The target is an excisionase family DNA binding protein from Micrococcales, possibly a single domain of it: MTQDAVEALLADQPDIMTPQEVADLLRVSHHTIARWRRDGRLRAFDMGRTVRIRKEDLRELLQAAYGQPPKGDDET

The starting binder is a nanobody: DVQLQASGGGSVQAGGSLRLSCVASQNLDDIILMGWYRQVPGSQRERVALILSYILEYAGSVEGRFTISRDNAKNSIYLQMNNLKPEDSAVYYCRAVDFGEYWGQGTQVTVSS

Co-folded model of the target and the binder:
């Protein structure tokens, strides 16, 4: 496990989040979240008429931003 | 294209202080992670401090001595380095991440005893 800041940020978040909840958590604009989704950098899915983001997909984005982990078996 | 300009390096004696600055070409509200890294010749670049949203993280060797901060009005992050030690000597680089990864040019910090 190599992403202490990422896990600290996500520790209290639900497994499924709205785009606005993600924007608030990351302290970026909702326009930034929309760009990441449009550009394929952050996966999202429809739940009825609303869009949702899985915490695991957010974790992957944040881990990439944090930096390359050391080589090992604990990649996520 | 994000450009980062790092400055504030220099030579000080042990126990001294320096403040590094990094100015970004784009609004910091669009950047999820910024930080400072350092490298001595022959070694891997190591993380010194970072900001991820509201989370601040420091390398254990600098905790209590260094403080990272940001000023969104000036599109800048800073590294306040107090009680400097010779082992803090390195080239310091700032890093920012939005869609891509961007690095500033290094700024040399030299601490003599």
């Amino acid at each position: 496990m190599t992403q202490d800041a990422v896990e600290a940020l996500l520790a209290d978040q639900p497994d499924i989040m709205t785009p606005q909840e993600v924007a608030d958590l990351l302290r970026v604009s909702h326009h930034t979240i929309a760009r990441w989704r449009r550009d394929g950098r952050l996966r999202a899915f429809d739940m009825g008429r609303t869009v949702r983001i899985r915490k695991e997909d957010l974790r992957e984005l944040l881990q990439a931003a944090y930096g390359q982990p050391p080589k090992g078996d604990d990649e996520t | 294209d994000v450009q980062l300009q790092a400055s504030g390096g220099g030579s000080v004696q042990a126990g001294g202080s320096l403040r590094l600055s990094c100015v970004a070409s784009q609004n910091l509200d669009d950047i999820i992670l910024m930080g400072w890294y350092r490298q001595v010749p022959g070694s891997q670049r190591e993380r010194v401090a970072l900001i991820l949203s509201y989370i601040l993280e420091y390398a254990g060797s600098v905790e209590g001595r260094f403080t990272i901060s940001r000023d969104n009005a000036k599109n800048s992050i800073y590294l306040q380095m107090n009680n400097l030690k010779p082992e803090d000597s390195a080239v310091y680089y700032c890093r920012a991440v939005d869609f891509g990864e961007y690095w500033g040019q290094g700024t040399q910090v030299t601490v003599s005893s």

The site combines nonpolar target side chains, including A5, V6, L9, W36, A65 and Y66, with the charged D4, R27, R35 and R41. Numbering is sequential along each chain, with no antibody scheme. All structures and shifts in binding here come from computation, not experiment. Each candidate is compared with the baseline, the best design so far.

Binder L50 rests on target Y66 and binder L52 on target A5, V6 and L9, while F99 in CDR3 lies against target R35, W36 and R41. What does L50V+L52V+F99R do?

Prediction: Computed binding drops sharply, and no reliable pose emerges. Shortening two leucines and swapping a ring for a charge may strip away nonpolar packing, but no single substitution can be blamed.

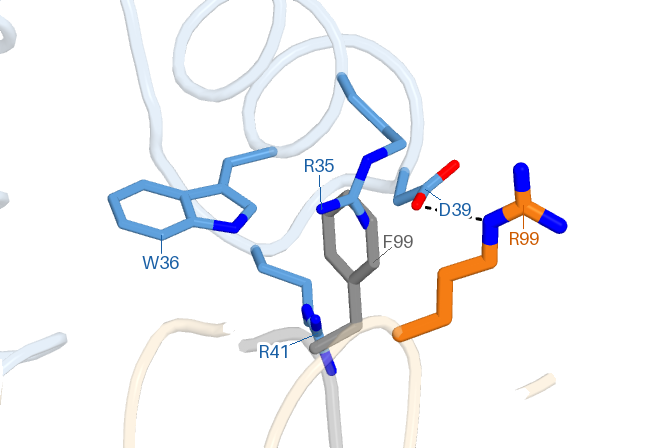
F99R is shown with target R35, W36, D39 and R41, the old side chain in gray, the new in orange and the target's residues in blue. Dashes in these pictures mark polar contacts in a single prediction; the description keeps to bonds found in a majority of the models.

In CDR1, D30 hydrogen-bonds to target T32 and forms a salt bridge with target R35. How does D30Y fare?

Prediction: The modelled interface deteriorates, leaving the binder's placement uncertain. Tyrosine gives up the charge pair, and its ring may fit poorly here.

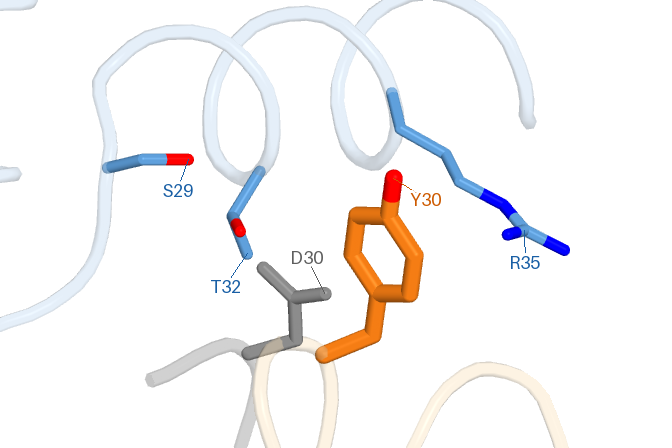
D30Y is shown with target S29, T32 and R35.

E57 in CDR2 touches and hydrogen-bonds to target A5 and Y66, but sits near the like-charged target D4. What follows from E57K?

Prediction: Computed binding is about level, and the baseline stays. Lysine lies against target M1, D4 and A5, while both this position and binder R47 lose target Y66. Relief of repulsion may be offset by the lost bonds.

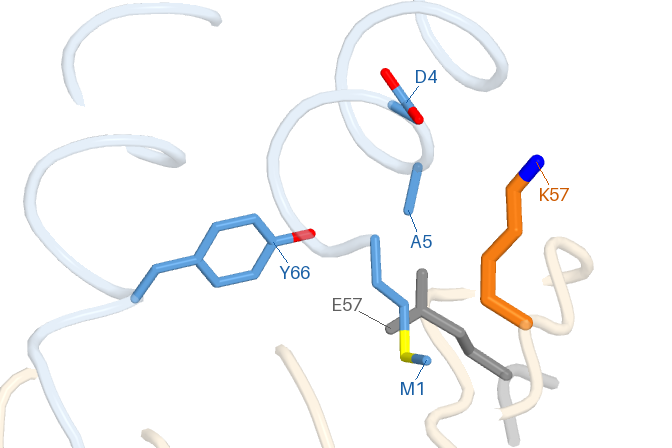
E57K appears beside target M1, D4, A5 and Y66.

Binder D29 grazes target R27, V28, S29 and T32. Binder L52 covers target A5, V6 and L9, and binder E57 bonds to target A5 and Y66. What about D29W+L52I+E57M?

Prediction: Expected affinity falls steeply, with no trustworthy pose to inspect. Methionine cannot replace glutamate's hydrogen bonds, though the bulky tryptophan or differently branched isoleucine could equally be responsible.

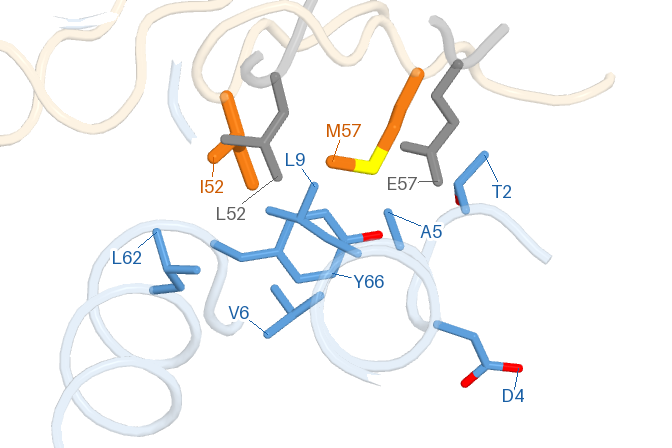
L52I+E57M is drawn with target residues including D4, A5, V6, L9 and Y66.

Y54 in CDR2 leans on target L9 and R27. How does Y54M compare?

Prediction: Computed binding goes down, and the new contacts are unresolved. A flexible chain may substitute poorly for a flat ring against leucine and arginine.

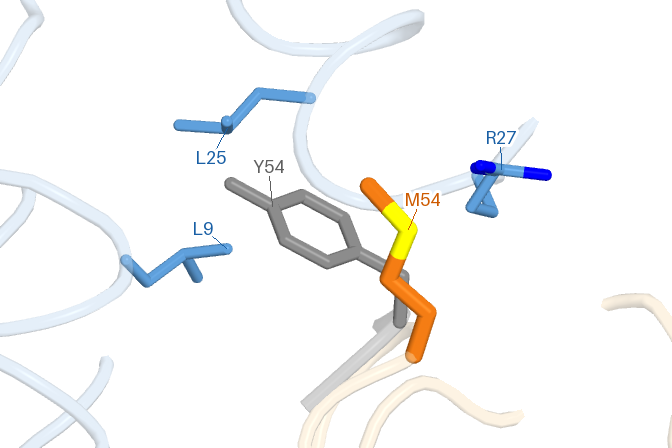
Y54M is shown with target L9, L25 and R27.

Y54E puts a negative charge where the same tyrosine meets target L9 and R27. What happens?

Prediction: Modelled affinity falls, again without a dependable pose. Neither a nonpolar chain nor an acid replaces tyrosine, which suggests that the ring matters.

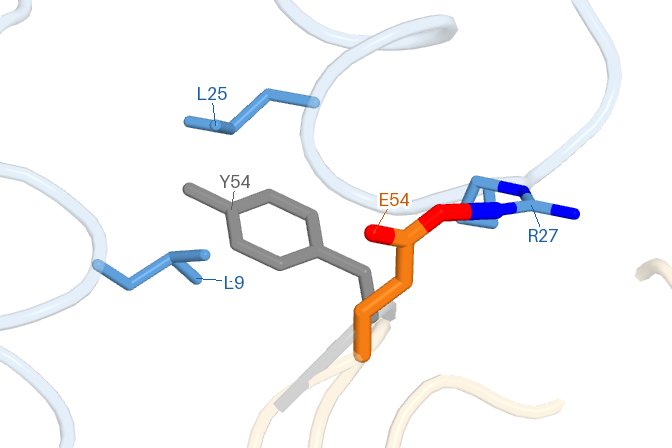
Y54E is shown with target L9, L25 and R27.

S53 in CDR2 touches target L9 and L26 and hydrogen-bonds to the backbone of target L25. What does S53G do?

Prediction: The modelled interface improves, and this candidate becomes the baseline. Glycine only skims target L25, L26 and R27, and binder E57 is no longer close to target D4. Removing the side chain may let the loop settle more comfortably, outweighing the lost bond.

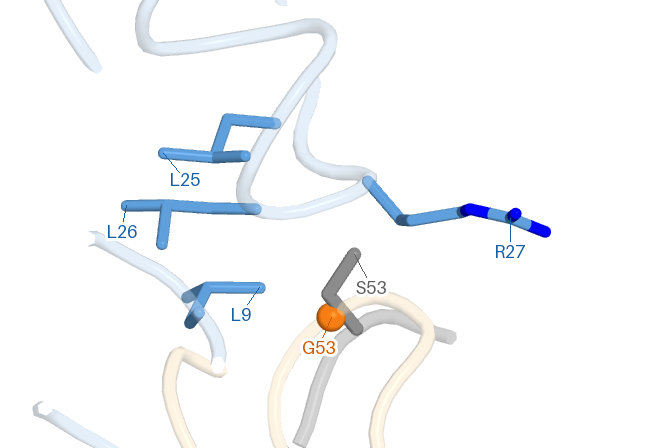
S53G appears with target L9, L25, L26 and R27.

E101 in CDR3 has no persistent contact with the target. How does E101Q fare?

Prediction: Computed binding goes up, so E101Q is carried forward. Glutamine hydrogen-bonds to the backbone of target P69, plausibly because its amide can donate a bond where glutamate cannot. Binder D29, L33 and Y37 gain packing against target S29, A65 and P70 respectively, although binder R95 loses its bonds to the target backbone at A65 and Y66.

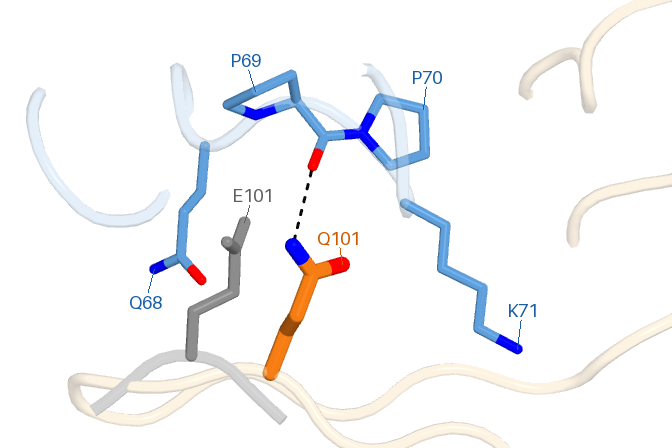
E101Q is drawn with target Q68, P69, P70 and K71.

Binder D29 now rests on target S29, and its backbone bonds to target T32. Binder I31 and G100 merely brush target V28 and Q68 respectively. What comes of D29L+I31L+G100S?

Prediction: Expected affinity holds about steady, and none is kept. Leucine meets target V28, retains the T32 bond and pairs backbones with target S29, while binder Q101 adds bonds to target Q68 and K71. Binder L31 and S100 remain peripheral. The added contacts bring no evident benefit.

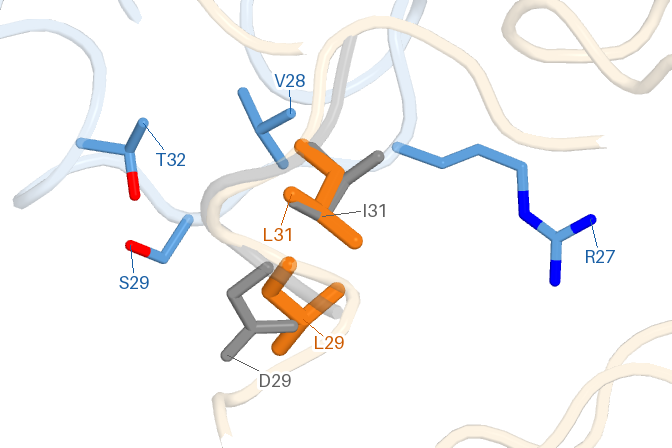
D29L+I31L is shown with target R27, V28, S29 and T32.

Binder D29 contacts target S29 and T32, binder D30 pairs with target T32 and R35, and I55 in CDR2 sits on target A5, A8 and L9. What does D29S+D30R+I55V do?

Prediction: Modelled affinity rises, and all three enter the baseline. Serine lies against target V28 and S29, with backbone bonds to target S29 and T32. Valine keeps isoleucine's partners, and binder Q101 gains a bond and packing with target Q68. Arginine loses aspartate's bonds and puts a like charge near target R35, so that salt bridge appears dispensable here. This candidate alone cannot apportion the credit.

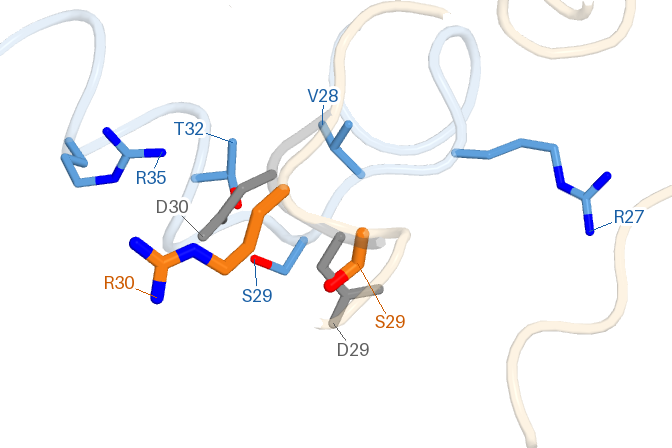
D29S+D30R appears with target R27, V28, S29, T32 and R35.

Binder G53 lightly touches target L9, L25, L26 and R27. How does G53S fare in this baseline?

Prediction: The modelled interface deteriorates markedly, so glycine stays. Serine recovers its packing and its bond to target L25, and binder Y54 gains target L9. However, binder I32 loses target L61, binder L33 loses target A65, and binder R47 loses a bond to target Y66. The local gain seems to unseat the binder elsewhere.

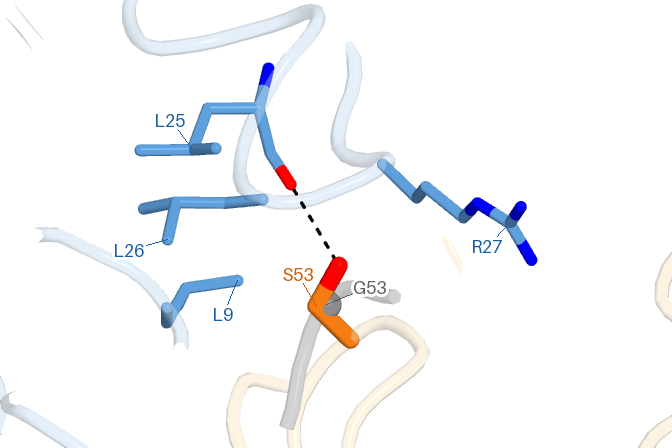
G53S is shown with target L9, L25, L26 and R27.

Binder I32 nestles against target W36, L61 and A65, and binder V55 against target A5, A8 and L9. Binder F99 meets target W36, R41 and L61, its backbone bonding to target Q68. What about I32F+V55I+F99H?

Prediction: Computed binding goes far down, and no pose is convincing. Extra bulk at binder position 32 or 55, or a more polar ring at 99, could each disturb the packing.

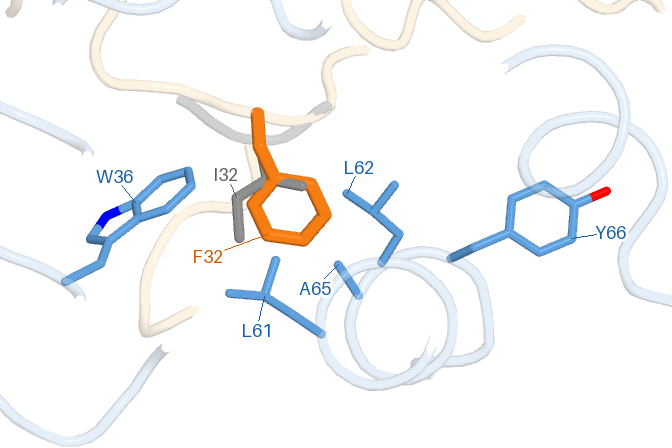
I32F is overlaid on the earlier design's pose, with target W36, L61, L62, A65 and Y66.

Binder E57 bonds to target A5 and Y66, and binder F99 lies on target W36, R41 and L61. Binder Q101 bonds to target Q68 and P69 and rests on target P70. What follows from E57M+F99W+Q101R?

Prediction: Expected affinity falls a long way, and the binder cannot be placed reliably. Disrupted hydrogen bonds or an oversized ring are plausible causes that cannot be separated here.

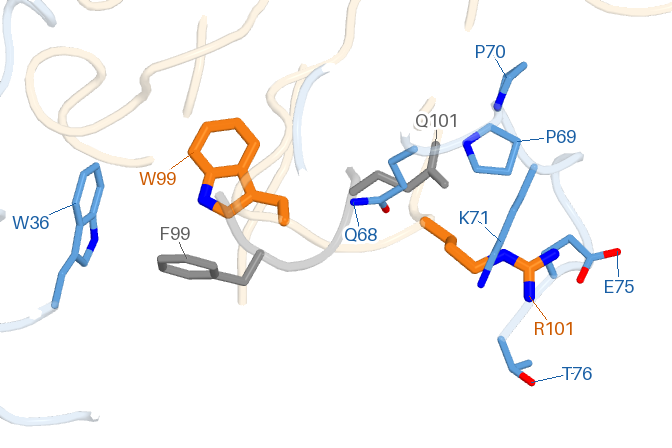
F99W+Q101R is superimposed on the earlier design's pose, with target residues including W36, Q68, P69, P70 and K71.

G100 in CDR3 only grazes target Q68. What does G100R do?

Prediction: Computed binding is essentially unchanged, and glycine remains. Arginine also scarcely reaches target Q68, so it may point into solvent.

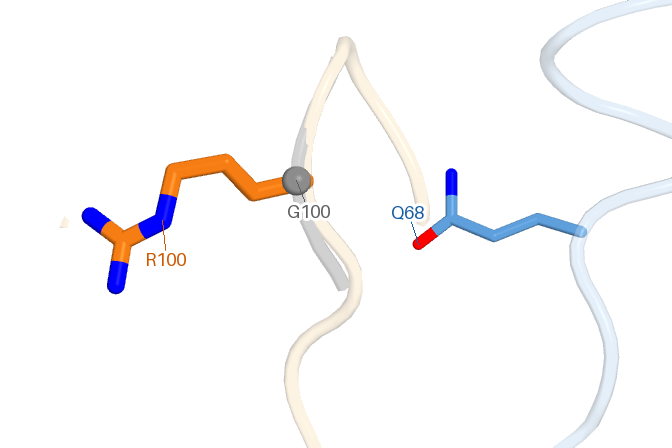
G100R is drawn with target Q68.

Binder V55 sits against target A5, A8 and L9. How does V55I fare alone?

Prediction: The modelled interface deteriorates severely, with no credible pose. Isoleucine fits in earlier baselines, but its extra carbon may now crowd the target helix. This suggests that valine contributes to the gain from D29S+D30R+I55V. It also means I32F and F99H cannot be judged from a candidate that includes V55I.

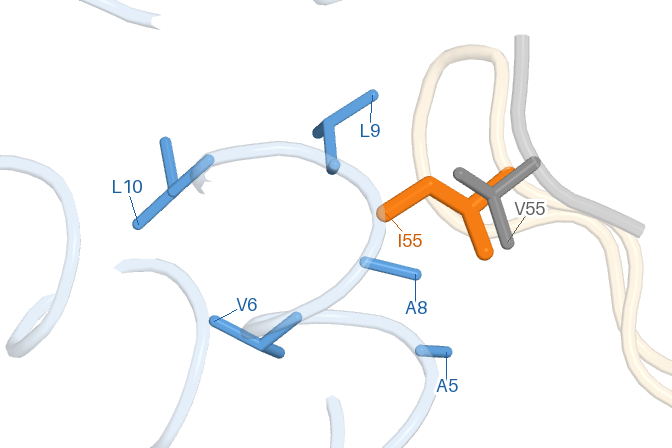
V55I is overlaid on the earlier design's pose, with target A5, V6, A8, L9 and L10.

I31 in CDR1 makes only glancing contact with target V28. What does I31L do alone?

Prediction: Computed binding goes up, and the substitution is kept. Leucine is just as peripheral, so the contacts do not explain the gain. The earlier candidate containing I31L shows no such benefit, so the effect may depend on neighbouring residues.

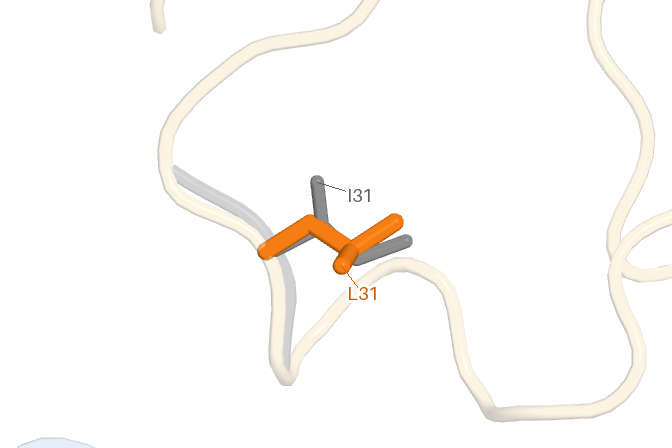
I31L is shown with no target residue near enough to draw.

The best design carries D29S+D30R+I31L+S53G+I55V+E101Q, and has a confidently modelled interface and far better predicted binding than the start: DVQLQASGGGSVQAGGSLRLSCVASQNLSRLILMGWYRQVPGSQRERVALILGYVLEYAGSVEGRFTISRDNAKNSIYLQMNNLKPEDSAVYYCRAVDFGQYWGQGTQVTVSS

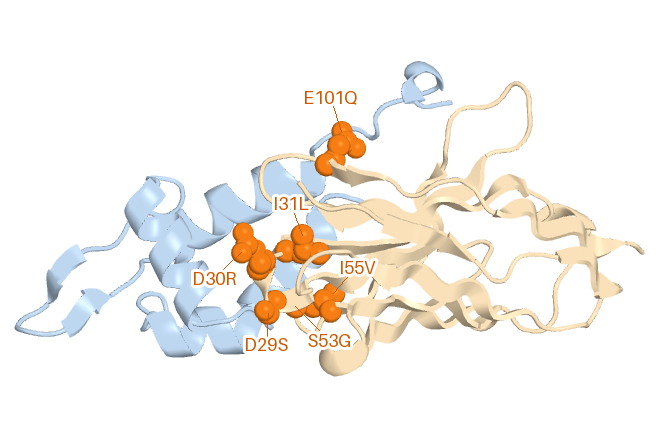
The whole final complex shows the target in pale blue and the binder in pale orange, with side chains that differ from the start as orange spheres.

Against this target, the predictions favor a nonpolar core. Binder I32, L33, L50, V97 and F99 cover the target patch of W36, L61, A65 and Y66, though none is varied alone. Binder L52 and V55 cover the target helix around A5 and L9. Close fit appears to matter in CDR2, which does best with glycine at 53, tyrosine at 54 against target R27, and compact valine at 55.

Around that core, the predictions favor hydrogen bonding. Binder R47 and E57 hold target Y66, and a neutral amide at binder 101 engages the target loop from Q68 to K71. In CDR1, serine at 29 pairs backbones with target S29 and leucine is preferred at 31, while arginine at 30 is accommodated without evidence that it helps.

The predictions argue against binder tyrosine at 30, serine at 53, methionine or glutamate at 54, and isoleucine at 55. They also favor judging the whole interface, since a new local bond can come at the cost of contacts elsewhere.